User: My target is UPF0223 protein BL05148, from bacteria, and my binder is an antibody Fv, numbered sequentially along each chain.

Target: MEEGYQYPMNEDWSTEEAIDVISFFQAVELAYEKGVERDVLMSAYRRFKEIVPGKAEEKKLCSQFEEASDYSPYQAVKKAKEQTEDTKIKM

Starting design: VH: QVQLVQSGAEVKKPGSSVKVSCKASGYTFDFFSISWVRQAPGQGLEWMGRILDELGYKNYAQKFQGRVTITADKSTSTAYMELSSLRSEDTAVYYCARGYIIIYLPANLKYWGQGTTVTVSS VL: QSVLTQPPSASGTPGQRVTISCSGSSSNFGRGVVNWYQQLPGTAPKLLIYDNDYRHRGVPDRFSGSKSGTSASLAISGLQSEDEADYYCAAYDDSTKSGVFGGGIKLTVL

A model of the two together, with the target as the first chain:
């Protein structure tokens, strides 16, 4: 299931934007699997928000990803924000 | 702990090529980019290019287009930079550095190799 | 060609605060973030600040970064002799699709 799903996509993104969105979702996957460094996840999220500034579209994309993967981008980012030190995030 | 270990110093003639290796250890090679940065004697840092092997993406600074080739071998956790048609101004220390797999953050280079001195002289 | 501009040198005395500047453009600072590197003589560069103002692991809290418009700054408070090094700003330049470094600034601690 997890290895067979596709990341949410928007045809209006440039190649670079699409890659950076994929990198955010991959950082979320790492948080749930092996763990991810806090700075990697937060930098990917901040970049994702630059590409997807609207809260409605963010919620839609993150919900699509969660339905496909069972991983919550919201919960991963929330855990990273609650930590004040540069530590590994493991969900 | 993450380590990047580069191949040893090289002395080359003008017109030849050099291939520098960068072996990653202490972490999987997956999900990271490798960038190459050089520094001529007494000069600043110069970004050359990068590879995001997991995504099939690489790009080179315009100055090096046509002369540089960056590759990776996932099975050995090793990246390579080959610079061809060498000139005396290519004399520099060449660094590999590991960064994020995020296109807009090519300069978030957390881990650096020790550097490889390449001297181009006749 | 350096698209990020830094003064060539700066100096300060132990215990003081020094600010190191970097100027960019809309194609790099206008849409992206700034990182800062320290390079001690004969060594590889070391990441100090990422994403404008976040300190990398193990970097003392006397180092801080900021970015406003097309200008960025690295501040070092409580200056120490081991802070004598070259400092580089770095960013992504969207017009060339490349990483870029500033020319570097040599900090002398007197």
């Amino acid at each position: 299931m997890e290895e067979g799903y596709q990341y949410p996509m928007n045809e209006d993104w440039s190649t670079e934007e699409a890659i950076d969105v994929i990198s955010f979702f991959q950082a979320v996957e790492l948080a749930y699997e092996k763990g991810v460094e806090r700075d990697v996840l937060m930098s990917a999220y901040r970049r994702f928000k630059e590409i997807v500034p609207g809260k409605a579209e963010e919620k839609k994309l993150c919900s699509q990803f969660e339905e496909a993967s069972d991983y919550s981008p919201y919960q991963a980012v929330k855990k990273a924000k609650e930590q004040t030190e540069d530590t590994k995030i493991k969900m | 702990q993450v380590q990047l270990v580069q191949s040893g110093a090289e002395v080359k003639k003008p017109g030849s090529s050099v291939k520098v290796s960068c072996k990653a250890s202490g972490y999987t090679f997956d999900f990271f980019s490798i960038s190459w940065v050089r520094q001529a004697p007494g000069q600043g840092l110069e970004w050359m290019g990068r590879i995001l092997d997991e995504l099939g993406y690489k790009n080179y600074a315009q100055k090096f287009q046509g002369r540089v080739t960056i590759t990776a071998d996932k099975s050995t956790s090793t990246a390579y930079m080959e610079l061809s048609s060498l000139r005396s101004e290519d004399t520099a220390v060449y660094y590999c550095a590991r960064g994020y797999i995020i296109i807009y953050l090519p300069a978030n280079l957390k881990y650096w190799g020790q550097g490889t001195t390449v001297t181009v002289s006749s | 060609q350096s698209v990020l501009t830094q003064p060539p040198s700066a100096s300060g005395t132990p215990g003081q605060r020094v600010t190191i500047s970097c100027s960019g453009s809309s194609s790099n600072f206008g849409r992206g973030v700034v990182n800062w590197y320290q390079q001690l003589p004969g060594t590889a560069p070391k990441l100090l600040i990422y994403d404008n103002d976040y300190r990398h692991r193990g970097v003392p809290d006397r180092f801080s970064g900021s970015k406003s418009g097309t200008s960025a700054s690295l501040a070092i408070s409580g200056l120490q002799s081991e802070d004598e090094a070259d400092y580089y700003c770095a960013a992504y330049d969207d017009s060339t699709k490349s990483g870029v470094f500033g020319g570097g600034i040599k900090l002398t601690v007197l």

How does it sit?

Model: The structures here are computer models, and the effects on binding are predicted from them rather than measured. The heavy-chain CDR-H3 loop lies across the target's helices, hydrogen-bonding through its backbone to target Asp20 and Ser23. Light-chain residues meet target Asp39, Ser43 and Arg46. Each variant is compared with the parent, the best design so far.

User: What about light-chain valine in place of Tyr54, tyrosine in place of His56 and glutamine in place of Tyr92?

Model: Tyr54 lies against target Arg46 and hydrogen-bonds to it, while His56 and Tyr92 graze target Asp86 and Glu16, respectively. The combination is predicted to be harmful. No reliable pose emerges to show why.

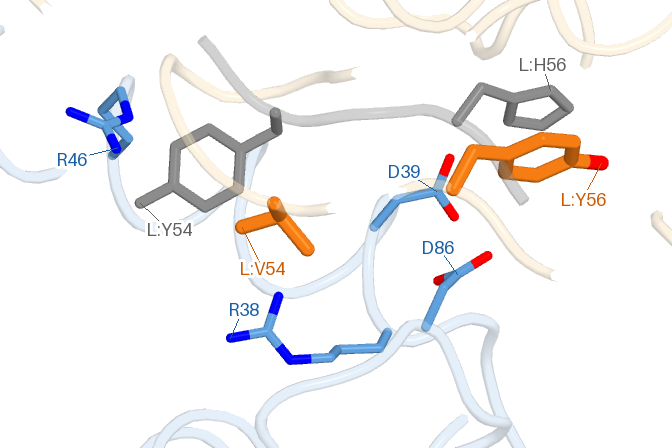
Light-chain valine in place of Tyr54 and tyrosine in place of His56 near target Arg46 and Asp86, with old side chains gray, new ones orange and target residues blue. The close-ups each come from a single predicted structure, whose polar contacts are dashed; only those that persist from model to model count as bonds in the text.

User: And heavy-chain tyrosine in place of Phe31 and arginine in place of Ile103, with light-chain histidine in place of Tyr92?

Model: Phe31 rests on target Gln26, Ala27 and Leu30, and Ile103 on target Glu16, Ile19 and Asp20, with Tyr92 at the edge. These replacements are predicted to destabilize the complex. Their placement is uncertain, and none can be blamed alone.

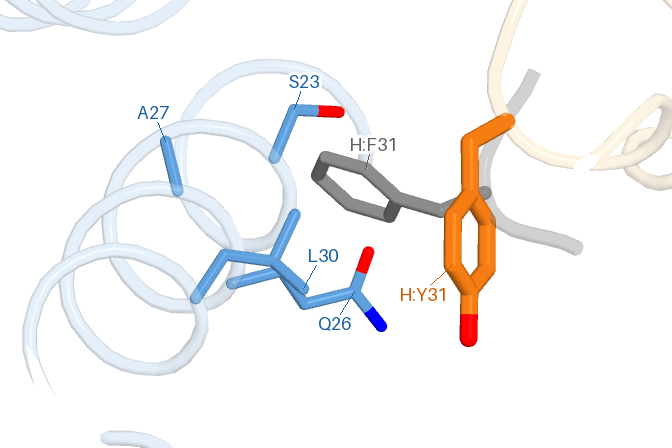
Heavy-chain tyrosine in place of Phe31, near target Gln26, Ala27 and Leu30.

User: What about heavy-chain threonine in place of Phe31, methionine in place of Ile103 and serine in place of Tyr104?

Model: Alongside those Phe31 and Ile103 contacts, Tyr104 leans on target Arg47 and hydrogen-bonds through its backbone to target Asp20. This variant is predicted to be harmful. Losing both rings may cost packing, though no dependable pose supports that reading.

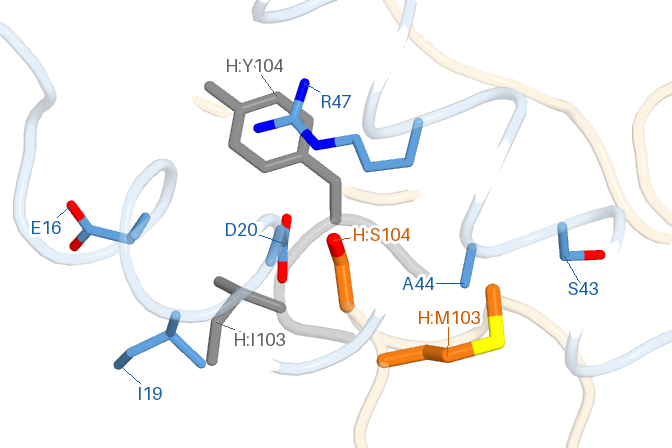
Heavy-chain methionine in place of Ile103 and serine in place of Tyr104, overlaid on the parent's pose near target Asp20 and Arg47.

User: Light-chain phenylalanine in place of Tyr50?

Model: This framework tyrosine sits against target Asp39. Removing its hydroxyl is predicted to destabilize the complex. The new geometry is unresolved, but a polar tip may suit that acidic neighbor.

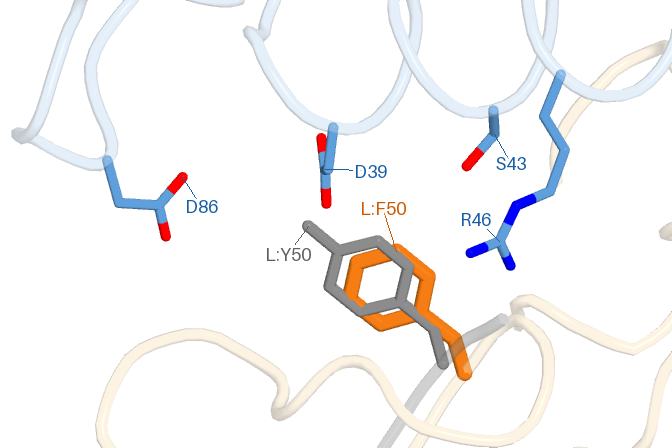
Light-chain phenylalanine in place of Tyr50, near target Asp39 and Ser43.

User: Heavy-chain aspartate in place of Tyr104?

Model: Exchanging the ring on target Arg47 for a short acid is predicted to be harmful. There is no trustworthy pose, although repulsion from target Glu16 and Asp20 is plausible.

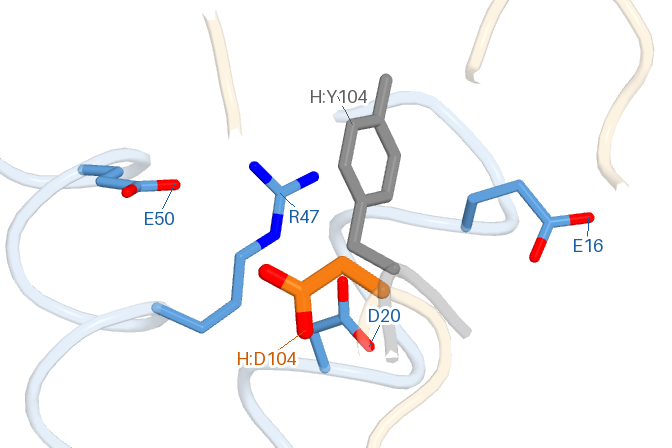
Heavy-chain aspartate in place of Tyr104, near target Glu16, Asp20 and Arg47.

User: Heavy-chain asparagine in place of Ile102?

Model: Ile102 nestles among target Asp20, Ala44 and Arg47. Asparagine is predicted to destabilize the complex. Its position is unclear, but a polar amide probably substitutes poorly for branched hydrocarbon here.

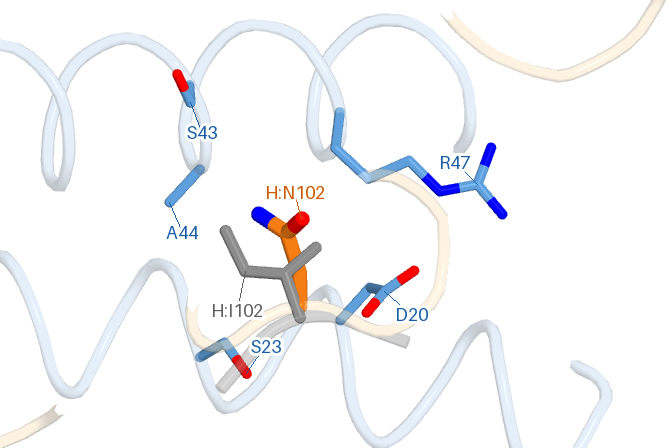
Heavy-chain asparagine in place of Ile102, near target Asp20, Ala44 and Arg47.

User: Heavy-chain arginine in place of Tyr104?

Model: The tyrosine contacts target Asp20 and Arg47. Arginine is predicted to stabilize the complex greatly, and this variant becomes the parent. It keeps those contacts and adds a salt bridge to target Glu16. The acidic surroundings probably outweigh the like charge of Arg47. Elsewhere, heavy-chain Arg98 pairs with target Glu37.

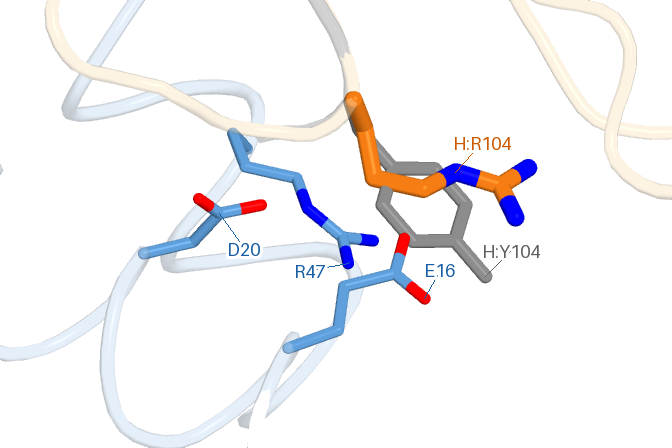
Heavy-chain arginine in place of Tyr104, near target Glu16, Asp20 and Arg47.

User: How about heavy-chain valine in place of Ile103 and glutamine in place of Lys110, with light-chain isoleucine in place of Phe29?

Model: Ile103 touches target Glu16 and Ile19, Lys110 forms salt bridges with target Glu37 and Asp39, and Phe29 has no consistent contact. The set is predicted to be harmless but no improvement, so the parent stays. Valine preserves the packing, and glutamine hydrogen-bonds to Asp39, perhaps offsetting the lost bridges.

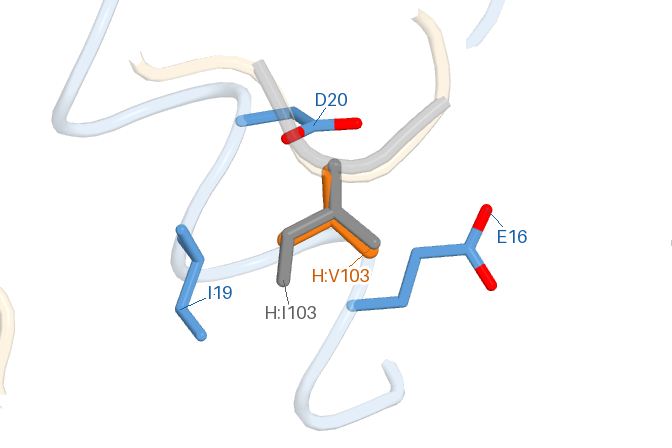
Heavy-chain valine in place of Ile103, near target Glu16, Ile19 and Asp20.

User: And heavy-chain lysine in place of Phe31, phenylalanine in place of Leu55 and valine in place of Ile103?

Model: Phe31 now rests on target Leu30, Leu55 only brushes target Ile19, Ser23 and Gln26, and Ile103 sits as before. Together these are predicted to be helpful, and all carry forward. Lysine and valine retain the old contacts, while Phe55 covers target Ile19 and Ile22. That hydrophobic packing may explain the gain, though its effect is not isolated.

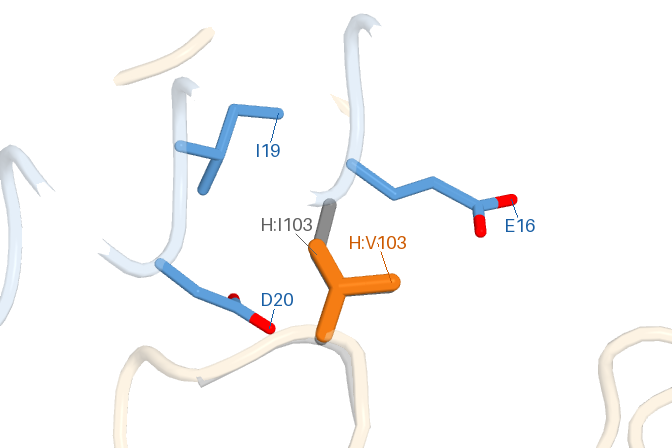
Heavy-chain valine in place of Ile103, beside target Glu16, Ile19 and Asp20.

User: What about heavy-chain tryptophan in place of Ile102 and aspartate in place of Arg104, with light-chain asparagine in place of Lys97?

Model: Ile102 and Arg104 both contact target Asp20 and Arg47, and Lys97 now forms a salt bridge with target Glu16. The variant is predicted to destabilize the complex severely. Trp102 shifts to Glu16, Asp104 hardly reaches the target, and Asn97 makes only a hydrogen bond to Glu16. Excess bulk and lost positive charge may both contribute.

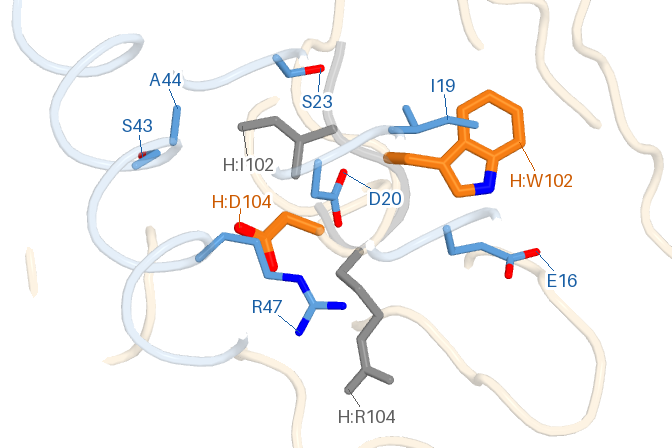
Heavy-chain tryptophan in place of Ile102 and aspartate in place of Arg104, near target Glu16, Asp20 and Arg47.

User: Heavy-chain tyrosine in place of Phe32, arginine in place of Glu54 and glutamine in place of Lys110?

Model: Phe32 touches target Val40, Glu54 hydrogen-bonds to target Gln26, and Lys110 pairs with target Glu37 and Asp39. This combination is predicted to stabilize the complex and becomes the parent. Tyr32 hydrogen-bonds to Glu37, and Arg54 to target Tyr7 and Gln26, while Gln110 makes little contact. The added hydrogen bonds may jointly outweigh the lost salt bridges.

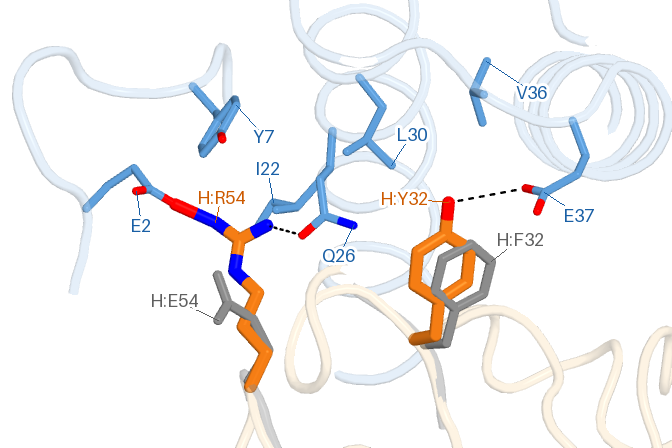
Heavy-chain arginine in place of Glu54 and tyrosine in place of Phe32, near target Tyr7, Gln26 and Glu37.

User: And heavy-chain leucine in place of both Lys31 and Arg54, with phenylalanine in place of Tyr100?

Model: Lys31 contacts target Gln26 and Leu30, and Arg54 target Tyr7 and Gln26. Tyr100 hydrogen-bonds to Gln26 and the backbone of target Ser23 and Ala27. The replacements are predicted to be harmful. Leu31 and Phe100 still pack, but the hydrogen bonds at all three positions disappear, suggesting that this patch needs polar partners.

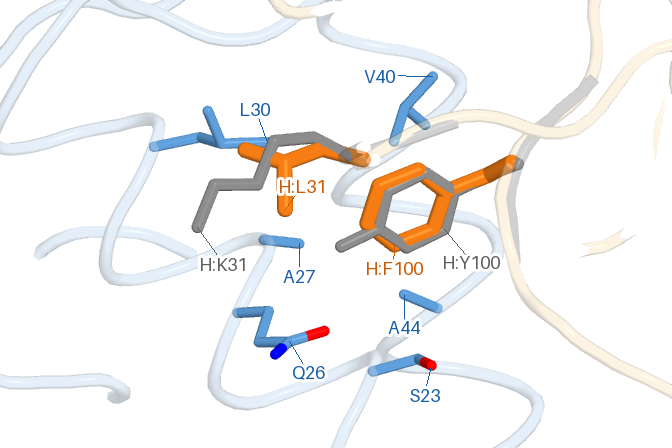
Heavy-chain phenylalanine in place of Tyr100 and leucine in place of Lys31, near target Ser23, Gln26, Ala27 and Leu30.

User: Heavy-chain proline in place of Tyr32, with light-chain tyrosine in place of Arg31 and phenylalanine in place of Lys97?

Model: Of these, only Tyr32 holds a steady contact in this parent, with target Glu37. The set is predicted to be very harmful. No reliable pose results, so loop distortion by proline is only a possibility.

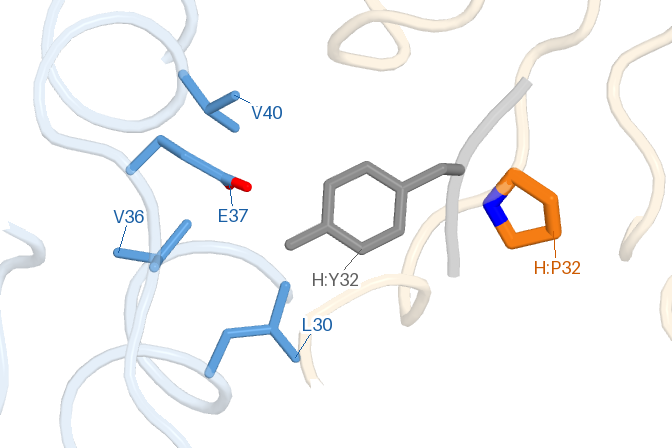
Heavy-chain proline in place of Tyr32, overlaid on the parent's pose near target Glu37 and Val40.

User: What about heavy-chain phenylalanine in place of Tyr32 and proline in place of Ile101, with light-chain isoleucine in place of Phe29?

Model: Tyr32 bonds to target Glu37, Ile101 meets target Ser23, and Phe29 has no regular partner. These are predicted to be harmless, leaving stability about the same, and the parent stays. Phe32 settles on target Leu30, proline keeps the backbone hydrogen bond to Ser23, and heavy-chain Tyr111 picks up Glu37, possibly compensating for the missing hydroxyl.

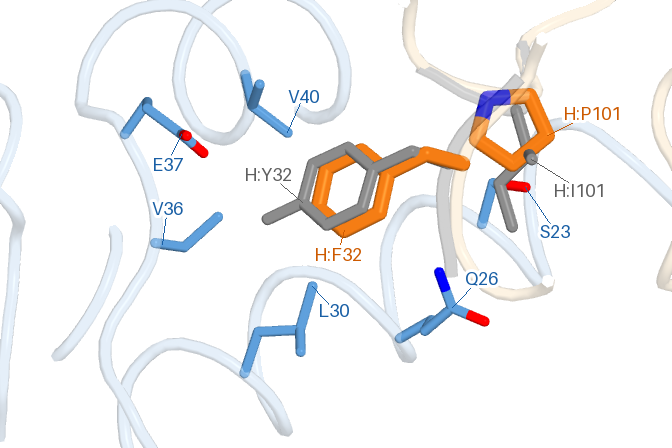
Heavy-chain proline in place of Ile101 and phenylalanine in place of Tyr32, near target Ser23, Leu30 and Glu37.

User: Light-chain aspartate in place of Tyr50?

Model: The ring still lies against target Asp39. Aspartate is predicted to destabilize the complex greatly. It puts a negative charge beside Asp39, probably trading packing for repulsion.

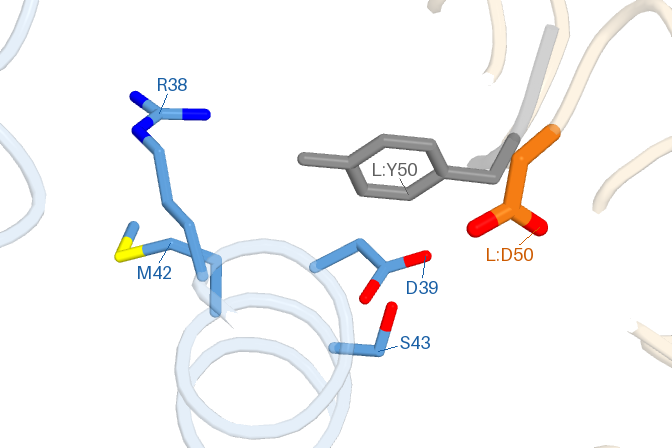
Light-chain aspartate in place of Tyr50, near target Asp39 and Met42.

User: Heavy-chain serine in place of Tyr32 and isoleucine in place of Val103, with light-chain asparagine in place of Tyr54?

Model: Tyr32 bonds to target Glu37, Val103 lies on target Glu16, Ile19 and Asp20, and Tyr54 now touches target Met42. This variant is predicted to be very harmful. Its pose is uncertain, but earlier parents accommodate Ile103, so the lost rings seem likelier causes.

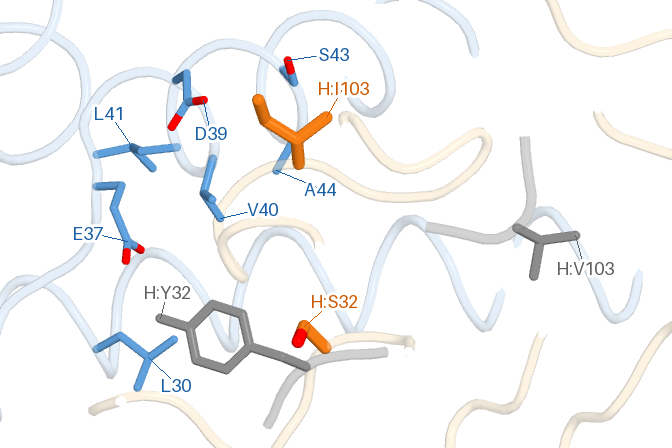
Heavy-chain isoleucine in place of Val103 and serine in place of Tyr32, overlaid on the parent's pose with target Glu37, Val40 and Ser43.

User: Heavy-chain proline in place of Ile102?

Model: Ile102 remains among target Asp20, Ala44 and Arg47. Proline is predicted to destabilize the complex. It touches target Asp20 and Ser23 but loses Ala44 and Arg47, and heavy-chain Ile101 loses its backbone bond to Ser23. The compact, rigid ring probably reshapes the loop.

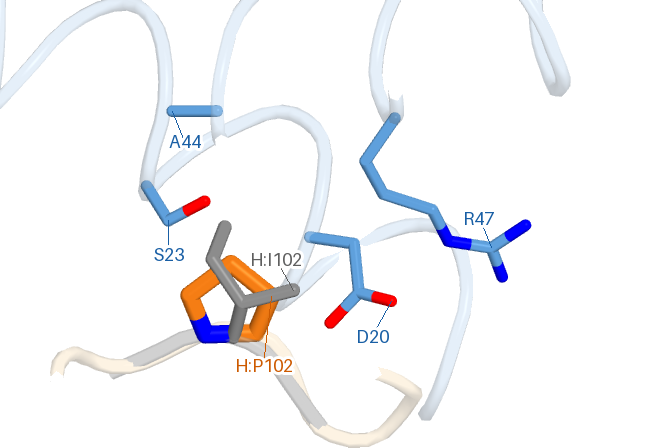
Heavy-chain proline in place of Ile102, near target Asp20, Ser23, Ala44 and Arg47.

User: Which design comes out best?

Model: It is the one carrying heavy-chain Lys31, Tyr32, Arg54, Phe55, Val103, Arg104 and Gln110, with the light chain unchanged. Together these replacements are predicted to stabilize the complex greatly relative to the start, and the interface is modelled with confidence.

Final design: VH: QVQLVQSGAEVKKPGSSVKVSCKASGYTFDKYSISWVRQAPGQGLEWMGRILDRFGYKNYAQKFQGRVTITADKSTSTAYMELSSLRSEDTAVYYCARGYIIVRLPANLQYWGQGTTVTVSS VL: QSVLTQPPSASGTPGQRVTISCSGSSSNFGRGVVNWYQQLPGTAPKLLIYDNDYRHRGVPDRFSGSKSGTSASLAISGLQSEDEADYYCAAYDDSTKSGVFGGGIKLTVL

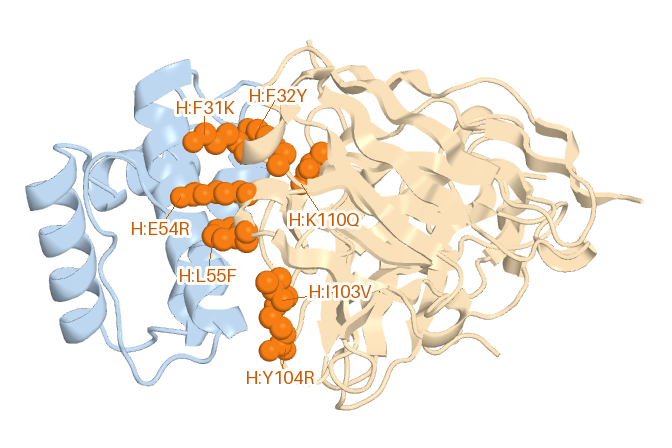
The whole final complex, with the target pale blue, the binder pale orange and side chains that differ from the start as orange spheres.

User: What does this target want from a binder?

Model: The predictions favor a heavy-chain CDR-H3 whose backbone bonds to target Asp20 and Ser23, with isoleucine at 102, a branched hydrophobic residue at 103 and arginine at 104, near the target's acidic Glu16 and Asp20.

Around that core, they favor heavy-chain phenylalanine at 55 over target Ile19 and Ile22, and hydrogen-bonding side chains at heavy-chain 32, 54 and 100, though this evidence comes from combined replacements. Light-chain position 50 does best with tyrosine against target Asp39, whereas the salt bridges of heavy-chain Lys110 appear dispensable.

They disfavor aspartate at heavy-chain 104 or light-chain 50, asparagine or proline at heavy-chain 102, and stripping the polar groups that face target Gln26.